# Mutating a minibinder against a DUF4168 domain-containing protein

The target is a DUF4168 domain-containing protein: MKIRTVAMLLSISMFAAAFTVTGYGSSADDAMAVMKEYVETLESIKTVDDANAMKGKLQELGKKLSEMNGTEAEAQKLAEDPEFSELTQKMMNEVGRLMKDSEIGPIVTEAMQSISN

The starting minibinder: MSEKEEEKIRKKYEKLLDLFFKFMEEFMKKYGFSDEEVEEAIKFLKELPSKNPKVRYIMAKLAEQFLKAKKKQ

The predicted pose of the binder on its target:
Amino acid sequence: MKIRTVAMLLSISMFAAAFTVTGYGSSADDAMAVMKEYVETLESIKTVDDANAMKGKLQELGKKLSEMNGTEAEAQKLAEDPEFSELTQKMMNEVGRLMKDSEIGPIVTEAMQSISN
Amino acid sequence: MSEKEEEKIRKKYEKLLDLFFKFMEEFMKKYGFSDEEVEEAIKFLKELPSKNPKVRYIMAKLAEQFLKAKKKQ
């Protein structure tokens, strides 16, 4: 219960917190690409074996997102792209689906918790 | 930009953030999260925009898109 609440929080905060550190190095397109791969990775998880296989990739992508930074203009460009809101909605739905499964849910939640650390 | 226009924009963003948090509450309840889990989650999410204007902006834009999707149902 607390673990699945953390997973839902992480799914939302990960996308909403993109570019929270001010600087340059990442574009809105770079952030979008990482977000897209994260969502596609979640979508690929159908079984416990899938979840175990993808755990490392989710951890890597989550770390990438947590370390990304950009200017205010790049953050605005990201937020105004219709694909950004589409990816966010897909992520929330996929996290919701995966958390309902008693075997898959804990594995994905652990993978997502590496973002908060 | 005039002070009047700045205040109007600020109030719009405050409304959008409130909608974002209401949408998240509804979403979590849909997936069976308890009232206590939802309350804790919303408290955490409300702290993010106060620390970073980029987060505030992103959350407001997400709320706009969610509102548009909801109105088309």
């Amino acid at each position: 219960m607390k673990i699945r609440t953390v997973a839902m929080l992480l799914s939302i905060s990960m996308f909403a917190a993109a570019f929270t550190v001010t600087g340059y190095g990442s574009s809105a397109d770079d952030a979008m690409a990482v977000m897209k791969e994260y969502v596609e990775t979640l979508e690929s998880i159908k079984t416990v074996d899938d979840a175990n296989a993808m755990k490392g990739k989710l951890q890597e992508l989550g770390k990438k997102l947590s370390e990304m930074n950009g200017t205010e203009a790049e953050a605005q460009k990201l937020a105004e792209d219709p694909e950004f809101s589409e990816l966010t909605q897909k992520m929330m739905n996929e996290v919701g689906r995966l958390m309902k499964d008693s075997e898959i849910g804990p594995i994905v939640t652990e993978a997502m918790q590496s973002i908060s650390n | 930009m005039s002070e009047k226009e700045e205040e109007k924009i600020r109030k719009k963003y405050e409304k959008l953030l409130d909608l974002f948090f209401k949408f998240m509450e509804e979403f979590m309840k849909k997936y069976g999260f308890s009232d206590e889990e939802v309350e804790e989650a919303i408290k955490f999410l409300k702290e993010l925009p106060s620390k970073n204007p980029k987060v505030r902006y992103i959350m407001a834009k997400l709320a706009e898109q969610f509102l548009k999707a909801k109105k088309k149902q």

Every structure and binding effect described here is computed rather than measured.

## 1. Phe44Tyr, Ala63Gly, Ala69Lys

As a result of Phe44Tyr, Ala63Gly and Ala69Lys, the binder gains predicted affinity. In its second helix, Tyr44 rests on target Leu9 as the phenylalanine did. In its third, position 63 still has no lasting target contact, while the longer Lys69 reaches target Gln89. That added reach may help, although the mutations cannot be judged separately. This mutant becomes the running best.

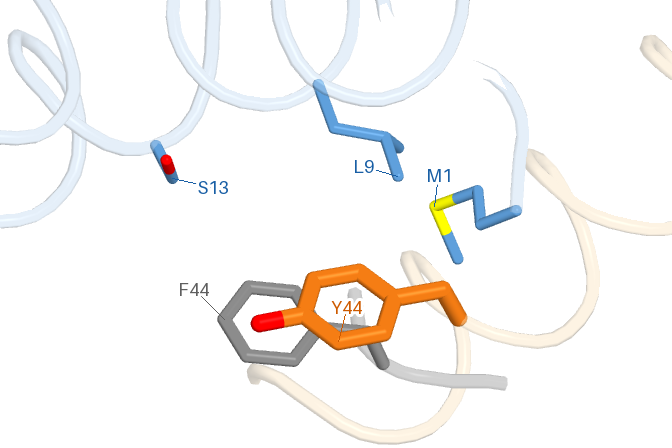
Phe44Tyr beside target Met1, Leu9 and Ser13, with the old side chain in gray, the new one in orange and target residues in blue. Each close-up shows one of several predicted models, with close polar atoms joined by dashes; some don't hold up in repeat predictions, and the text doesn't count them.

## 2. Tyr31Glu, Pro49Ala, Lys54Thr

Per the model, Tyr31Glu, Pro49Ala and Lys54Thr together enhance recognition of the target. In binder helix 1, Tyr31 lay against target Asn93 and Gly96, hydrogen bonding to the former; Glu31 instead forms a salt bridge with target Lys100. Binder Thr54 gives up the lysine's hydrogen bonds to target Phe19 and Thr22, and position 49 stays off the interface. The charge pair may outweigh those losses, and alanine generally suits a helix better than proline. All three carry forward.

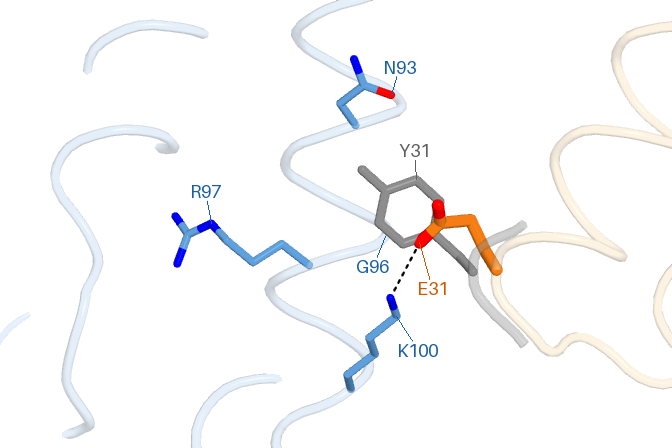
Tyr31Glu with target Asn93, Gly96, Arg97 and Lys100.

## 3. Phe27Leu, Leu45Ile, Gln65Tyr

Swapping in Phe27Leu, Leu45Ile and Gln65Tyr is predicted to leave a much weaker binder. Each binder helix has a contact altered: Phe27 spans target Met8, Met92 and Asn93, Leu45 meets target Leu9 and Ile12, and Gln65 touches target Ser85. Leucine may be unable to cover what the ring does, but the mutant cannot be placed reliably on the target, so this is conjecture. The running best stands.

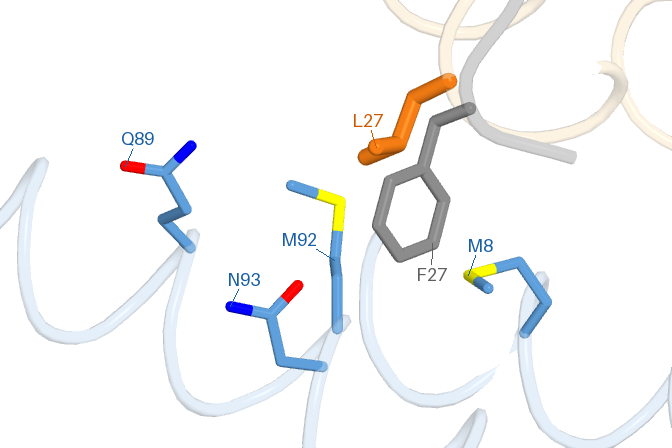
Phe27Leu among target Met8, Gln89, Met92 and Asn93.

## 4. Phe27Met, Tyr44Trp

Relative to the running best, Phe27Met with Tyr44Trp strongly disfavors complex formation in the model. Binder Met27 keeps target Met92 but lets go of Met8 and Asn93, and binder Phe20 loses target Ile12. The larger Trp44 holds target Leu9 and adds Ser13, without rescuing the pair. My reading is that a flexible thioether substitutes poorly for a broad ring between the target's methionines, though tryptophan may also shift the fit. Neither is kept.

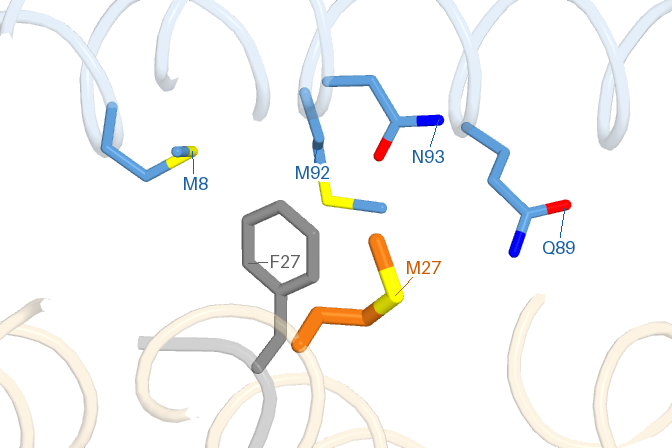
Phe27Met with target Met8, Gln89, Met92 and Asn93.

## 5. Phe27Ile, Tyr44Met, Leu45Tyr

Placing Phe27Ile, Tyr44Met and Leu45Tyr within the binding region greatly disfavors predicted binding. The original binder residues cover the target's hydrophobic run of Met8, Leu9 and Ile12. Removing two rings and adding one where leucine sat plausibly spoils the match in shape, even though the surface stays largely nonpolar. No dependable complex emerges to check this against, and the mutant is dropped.

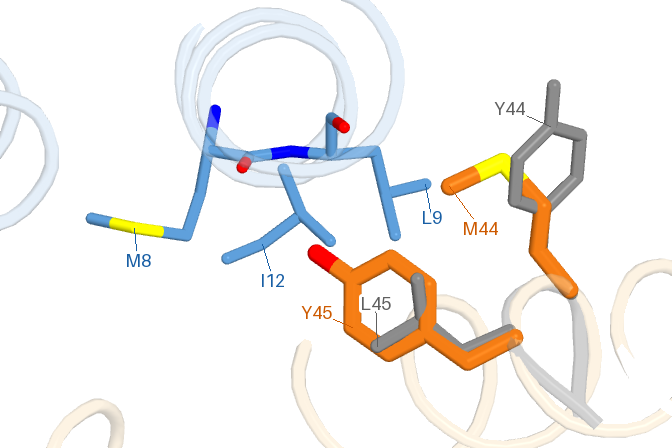
Leu45Tyr and Tyr44Met, laid onto the earlier design's pose, near target Met8, Leu9 and Ile12.

## 6. Met24Leu, Glu31Arg, Phe33Ile

With Met24Leu, Glu31Arg and Phe33Ile, much of the predicted affinity is lost. In the running best, Met24 touches target Ile12 and Met92, Glu31 pairs with target Lys100, and the loop residue Phe33 leans on target Arg4 and Met8. Arginine would put like charges together, and isoleucine offers less flat surface than phenylalanine. Either could matter, but the mutant's position on the target is uncertain. It is set aside.

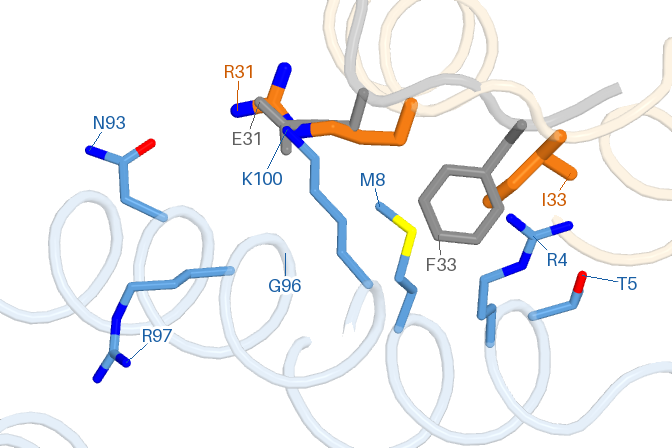
Phe33Ile and Glu31Arg with target residues including Arg4, Met8 and Lys100.

## 7. Ile9Lys, Phe23His

The model indicates that Ile9Lys with Phe23His improves recognition of the target. Both sit in binder helix 1, and neither original residue had a persistent target contact. Lys9 still has none, but His23 now hydrogen bonds to target Gln89. Histidine keeps a flat ring while offering nitrogens that can pair with an amide, a likely though unproven source of the gain. Both join the running best.

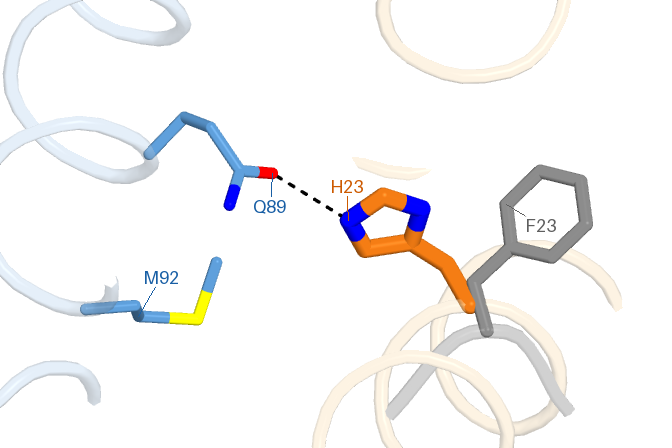
Phe23His beside target Gln89 and Met92.

## 8. Ala41Glu, Tyr57His, Lys69Arg

Introducing Ala41Glu, Tyr57His and Lys69Arg is expected to give a far weaker binder. Ala41, in binder helix 2, faces target Leu9, an unwelcoming neighbor for a carboxylate. In helix 3, Tyr57 lies along target Gln76 and Ala79 and hydrogen bonds to Glu80, which the shorter histidine might not reach. Binder Lys69 by now only grazes the target. With no trustworthy arrangement for the mutant, these remain suspicions, and nothing is kept.

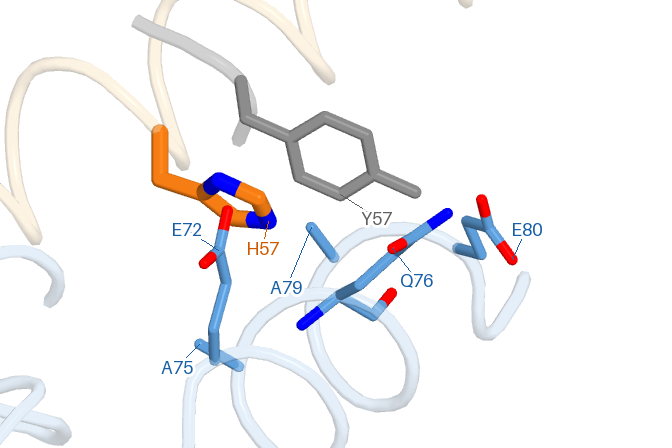
Tyr57His with target Glu72, Ala75, Gln76, Ala79 and Glu80.

## 9. Leu45Ile, Lys61Tyr

Compared with the running best, Leu45Ile plus Lys61Tyr makes the modelled complex much less favorable. Isoleucine branches closer to the backbone than leucine, which could upset the fit of binder position 45 against target Leu9 and Ile12. In binder helix 3, tyrosine replaces a flexible, positive side chain beside target Ala79 and the acidic Glu80. The new contacts cannot be established, and both mutations are discarded.

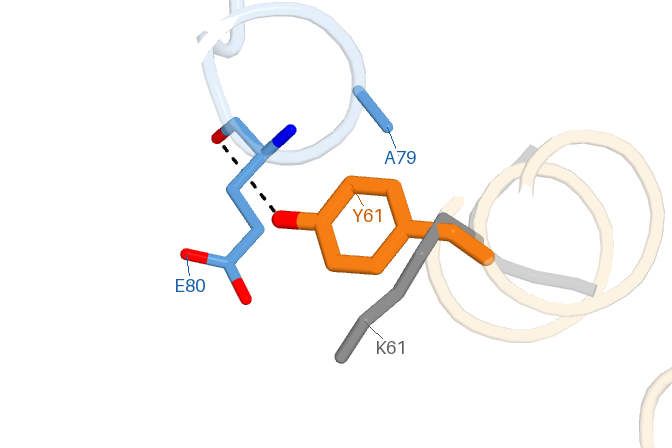
Lys61Tyr next to target Ala79 and Glu80.

## 10. Met24Leu, Lys46Arg

Met24Leu within the binding region, together with Lys46Arg, favors predicted binding. Binder Leu24 retains target Ile12 and releases Met92, while position 46 in helix 2 stays out of contact. Elsewhere, binder Met59 and Phe66 pick up target Ala16 and Ser85 respectively, and binder Leu48 loses target Ser13, suggesting a subtle reseating. Met24Leu was also in mutant 6, so its companions there look the likelier culprits. This pair carries forward.

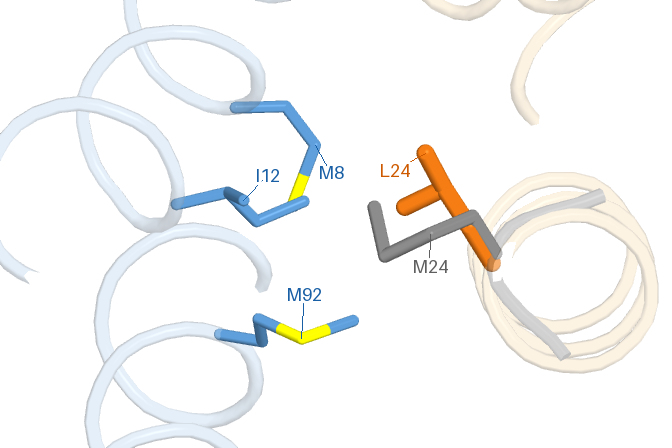
Met24Leu among target Met8, Ile12 and Met92.

## 11. Phe33Met, Ala41Gly

As a result of Phe33Met and Ala41Gly, computed affinity falls sharply. In the binder's loop, Met33 keeps target Met8 but trades Arg4 for Thr5, and Gly41 in helix 2 scarcely reaches target Leu9. Binder Phe27, Met28 and Tyr44 lose target Asn93, Met8 and Leu9 respectively. New contacts appear elsewhere, such as binder Glu40 with target Met1, but apparently cannot make up for looser central packing. The running best is unchanged.

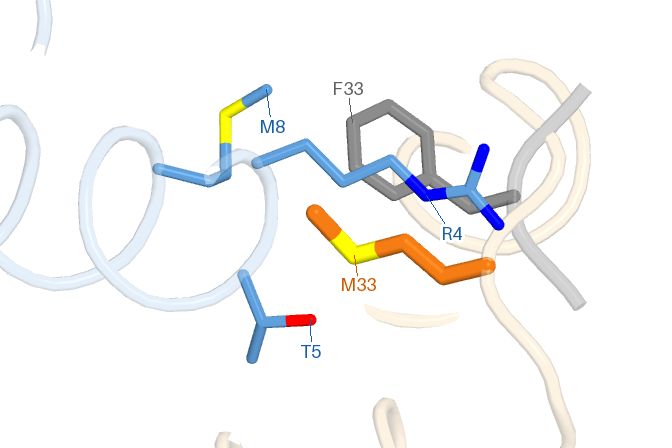
Phe33Met beside target Arg4, Thr5 and Met8.

## 12. Phe66Tyr, Lys69His

Per the model, Phe66Tyr with Lys69His severely impairs recognition of the target. Near the end of binder helix 3, Phe66 rests against target Ser85, and Lys69 hydrogen bonds to that serine. Neither replacement holds a steady contact, so this end of the helix seems to lose its grip. A salt bridge gained between binder Lys61 and target Glu80 does not compensate, and the mutant is rejected.

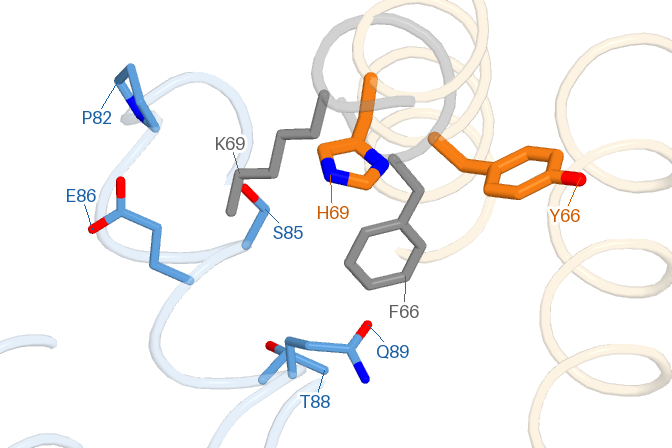
Phe66Tyr and Lys69His with target Pro82, Ser85, Glu86, Thr88 and Gln89.

## 13. Leu24Ala, Glu31Asp, Leu62Tyr

Swapping in Leu24Ala, Glu31Asp and Leu62Tyr leaves a binder predicted to be far weaker. Alanine shortens the side chain facing target Ile12, and aspartate keeps the charge but has less reach toward target Lys100. In binder helix 3, tyrosine puts a large ring where Leu62 nestles among target Phe84, Ser85 and Thr88. Gaps and crowding are both plausible, but the binding geometry is unresolved. None is retained.

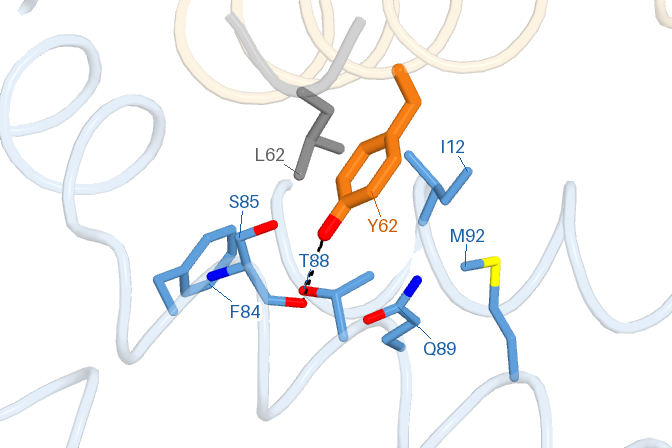
Leu62Tyr with target residues including Phe84, Ser85 and Thr88.

## 14. His23Leu, Val55Trp

Against the running best, His23Leu with Val55Trp is computed to disfavor complex formation heavily. A leucine side chain cannot make binder His23's hydrogen bond to target Gln89. Val55, early in binder helix 3, sits against target Ala16, where closely approaching helices may leave no room for an indole. No convincing placement of the mutant distinguishes these explanations, and it is dropped.

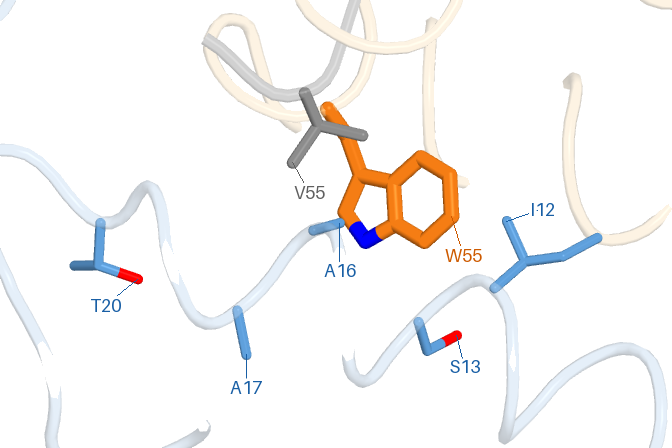
Val55Trp near target Ile12, Ser13, Ala16, Ala17 and Thr20.

## 15. Phe27Tyr, Phe33Asp, Lys61Asn

Within the binding region, Phe27Tyr, Phe33Asp and Lys61Asn together strongly disfavor modelled binding. Both binder phenylalanines touch target Met8, and burying a hydroxyl or carboxylate there would probably mean shedding water for little return. Asparagine also removes the binder's positive charge beside target Glu80. This reasoning rests on the old contacts, since the new ones are undetermined. The running best stays.

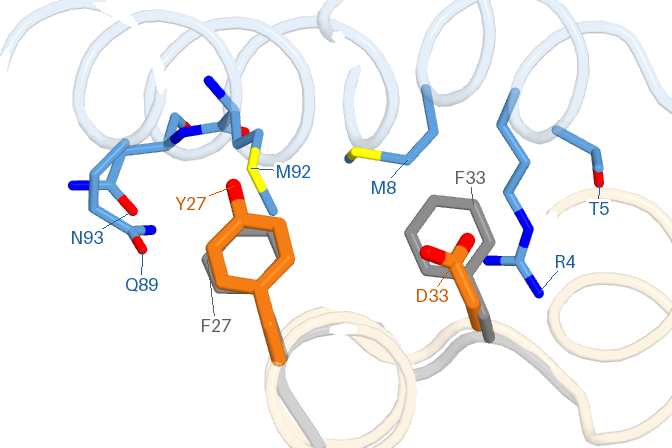
Phe27Tyr and Phe33Asp, laid onto the earlier design's pose, with target residues including Arg4, Met8, Met92 and Asn93.

## 16. Glu31Tyr, Glu40Tyr, Ile58Phe

Following Glu31Tyr, Glu40Tyr and Ile58Phe, predicted affinity drops steeply. Binder Tyr40 gains packing against target Met1 and Leu9, and Phe58 adds target Ala75 and Leu78 to the isoleucine's contacts. However, Tyr31 merely lies against target Gly96 and Lys100, forfeiting the salt bridge, and binder Phe20, Glu37 and Asn52 lose target Ile12, Lys2 and Thr20 respectively. The rings may win local contact at the expense of the overall fit. None carries forward.

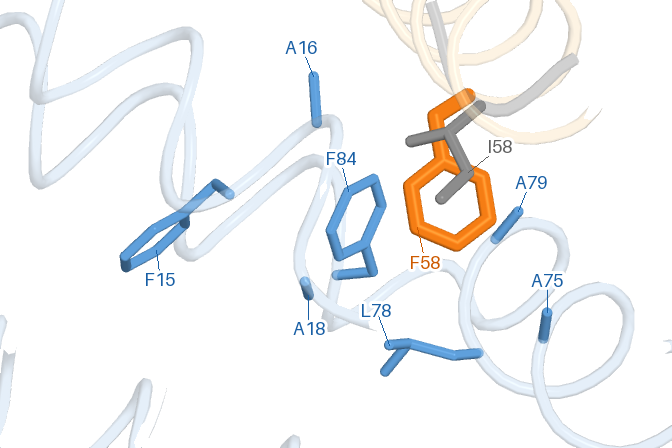
Ile58Phe with target residues including Ala16, Ala75, Leu78, Ala79 and Phe84.

## 17. Lys61Arg, Phe66Tyr

According to the model, Lys61Arg with Phe66Tyr greatly impairs recognition. Binder Arg61 keeps target Ala79 and forms a salt bridge with Glu80, but Tyr66 again disengages from target Ser85, and binder Asn52 loses target Thr20. The resemblance to mutant 12 points toward the added hydroxyl at position 66, although that mutation is never tested alone. Both are left behind.

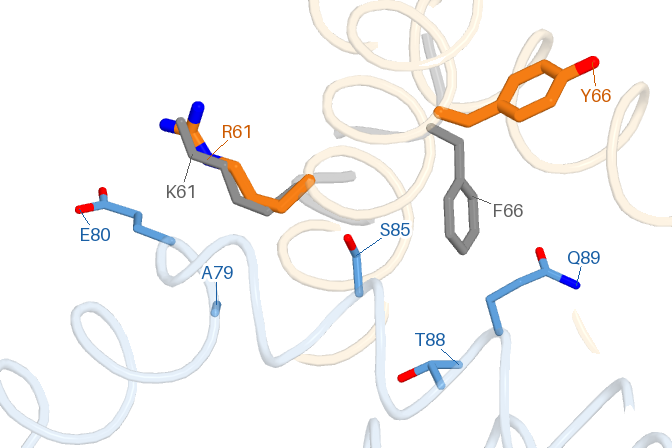
Lys61Arg and Phe66Tyr with target Ala79, Glu80, Ser85, Thr88 and Gln89.

## 18. Asp18Glu, Arg56Leu, Ala60Gly

Bringing in Asp18Glu, Arg56Leu and Ala60Gly is expected to make a stronger binder. Position 18 in binder helix 1 and positions 56 and 60 in helix 3 have no sustained target contact before or after. Binder Phe66 gains target Gln89, while binder Ile58 loses target Ala79. The contacts do not really explain the improvement, which may be indirect. This mutant becomes the running best.

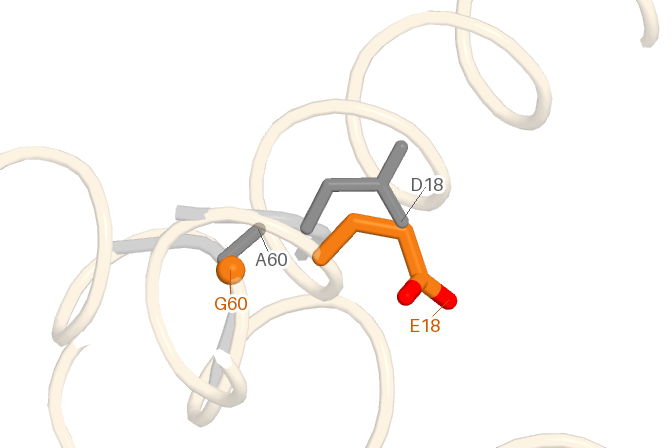
Asp18Glu and Ala60Gly, with no target residue near enough to be drawn.

## 19. Phe27Gln, Ser34Asp, Glu37Thr

Relative to the running best, Phe27Gln, Ser34Asp and Glu37Thr are predicted to disfavor the complex severely. Glutamine puts a polar amide where the ring bridged target Met8 and Met92. In binder helix 2, Glu37 makes a salt bridge with target Arg4 and a hydrogen bond to Thr5, a combination that short, neutral threonine cannot reproduce. The binder's loop residue Ser34 only brushes target Arg4. No reliable complex is available to apportion blame, and the mutant is discarded.

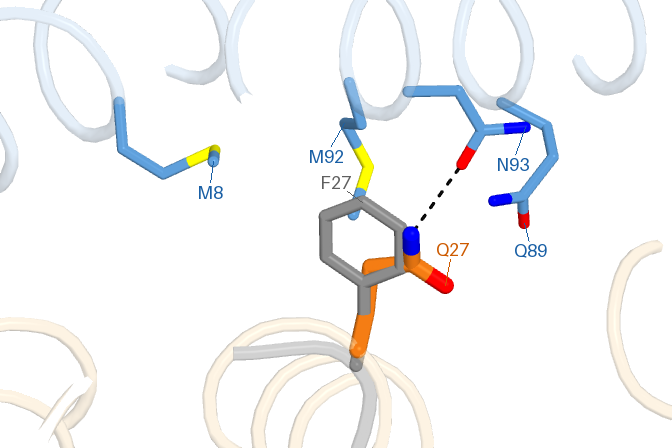
Phe27Gln among target Met8, Gln89, Met92 and Asn93.

## The resulting design

The overall best is mutant 18, which also inherits the mutations of mutants 1, 2, 7 and 10 and is predicted to bind far better than the start: MSEKEEEKKRKKYEKLLELFFKHLEEFMKKEGFSDEEVEEAIKYLRELASKNPTVLYIMGKLGEQFLKKKKKQ

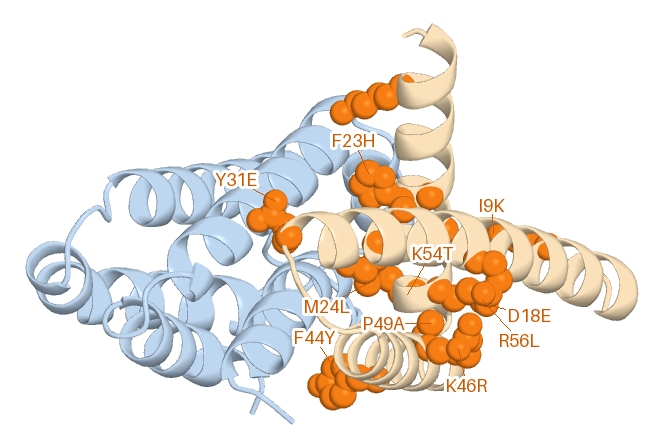
The whole final complex, with the target in pale blue, the binder in pale orange and side chains that differ from the start as orange spheres.

## What this target wants from a binder

The predictions favor a closely fitted hydrophobic center. Binder Phe27, Met28 and Phe33 gather around target Met8, with Phe27 also reaching target Met92. Binder Phe20, Leu24 and Leu45 cover target Ile12, and Tyr44 covers target Leu9. From binder helix 3, aliphatic Ile58, Met59 and Leu62 meet target Ala16 or Phe84, while Phe66 lies on target Ser85 and Gln89.

Around this center they favor matched polar partners: binder glutamates at 31 and 37 for target Lys100 and Arg4, and binder His23, Tyr57 and Lys69 for hydrogen bonds to target Gln89, Glu80 and Ser85 respectively.

They argue against replacing binder Phe27, Phe33, Leu45 or Glu31, adding a hydroxyl at 66, putting glycine or glutamate at 41, and forcing large rings into 55, 58 or 62. Because the mutations always came in groups, each of these preferences is an inference. Overall, the predictions favor adding polar partners at the rim while preserving the central fit.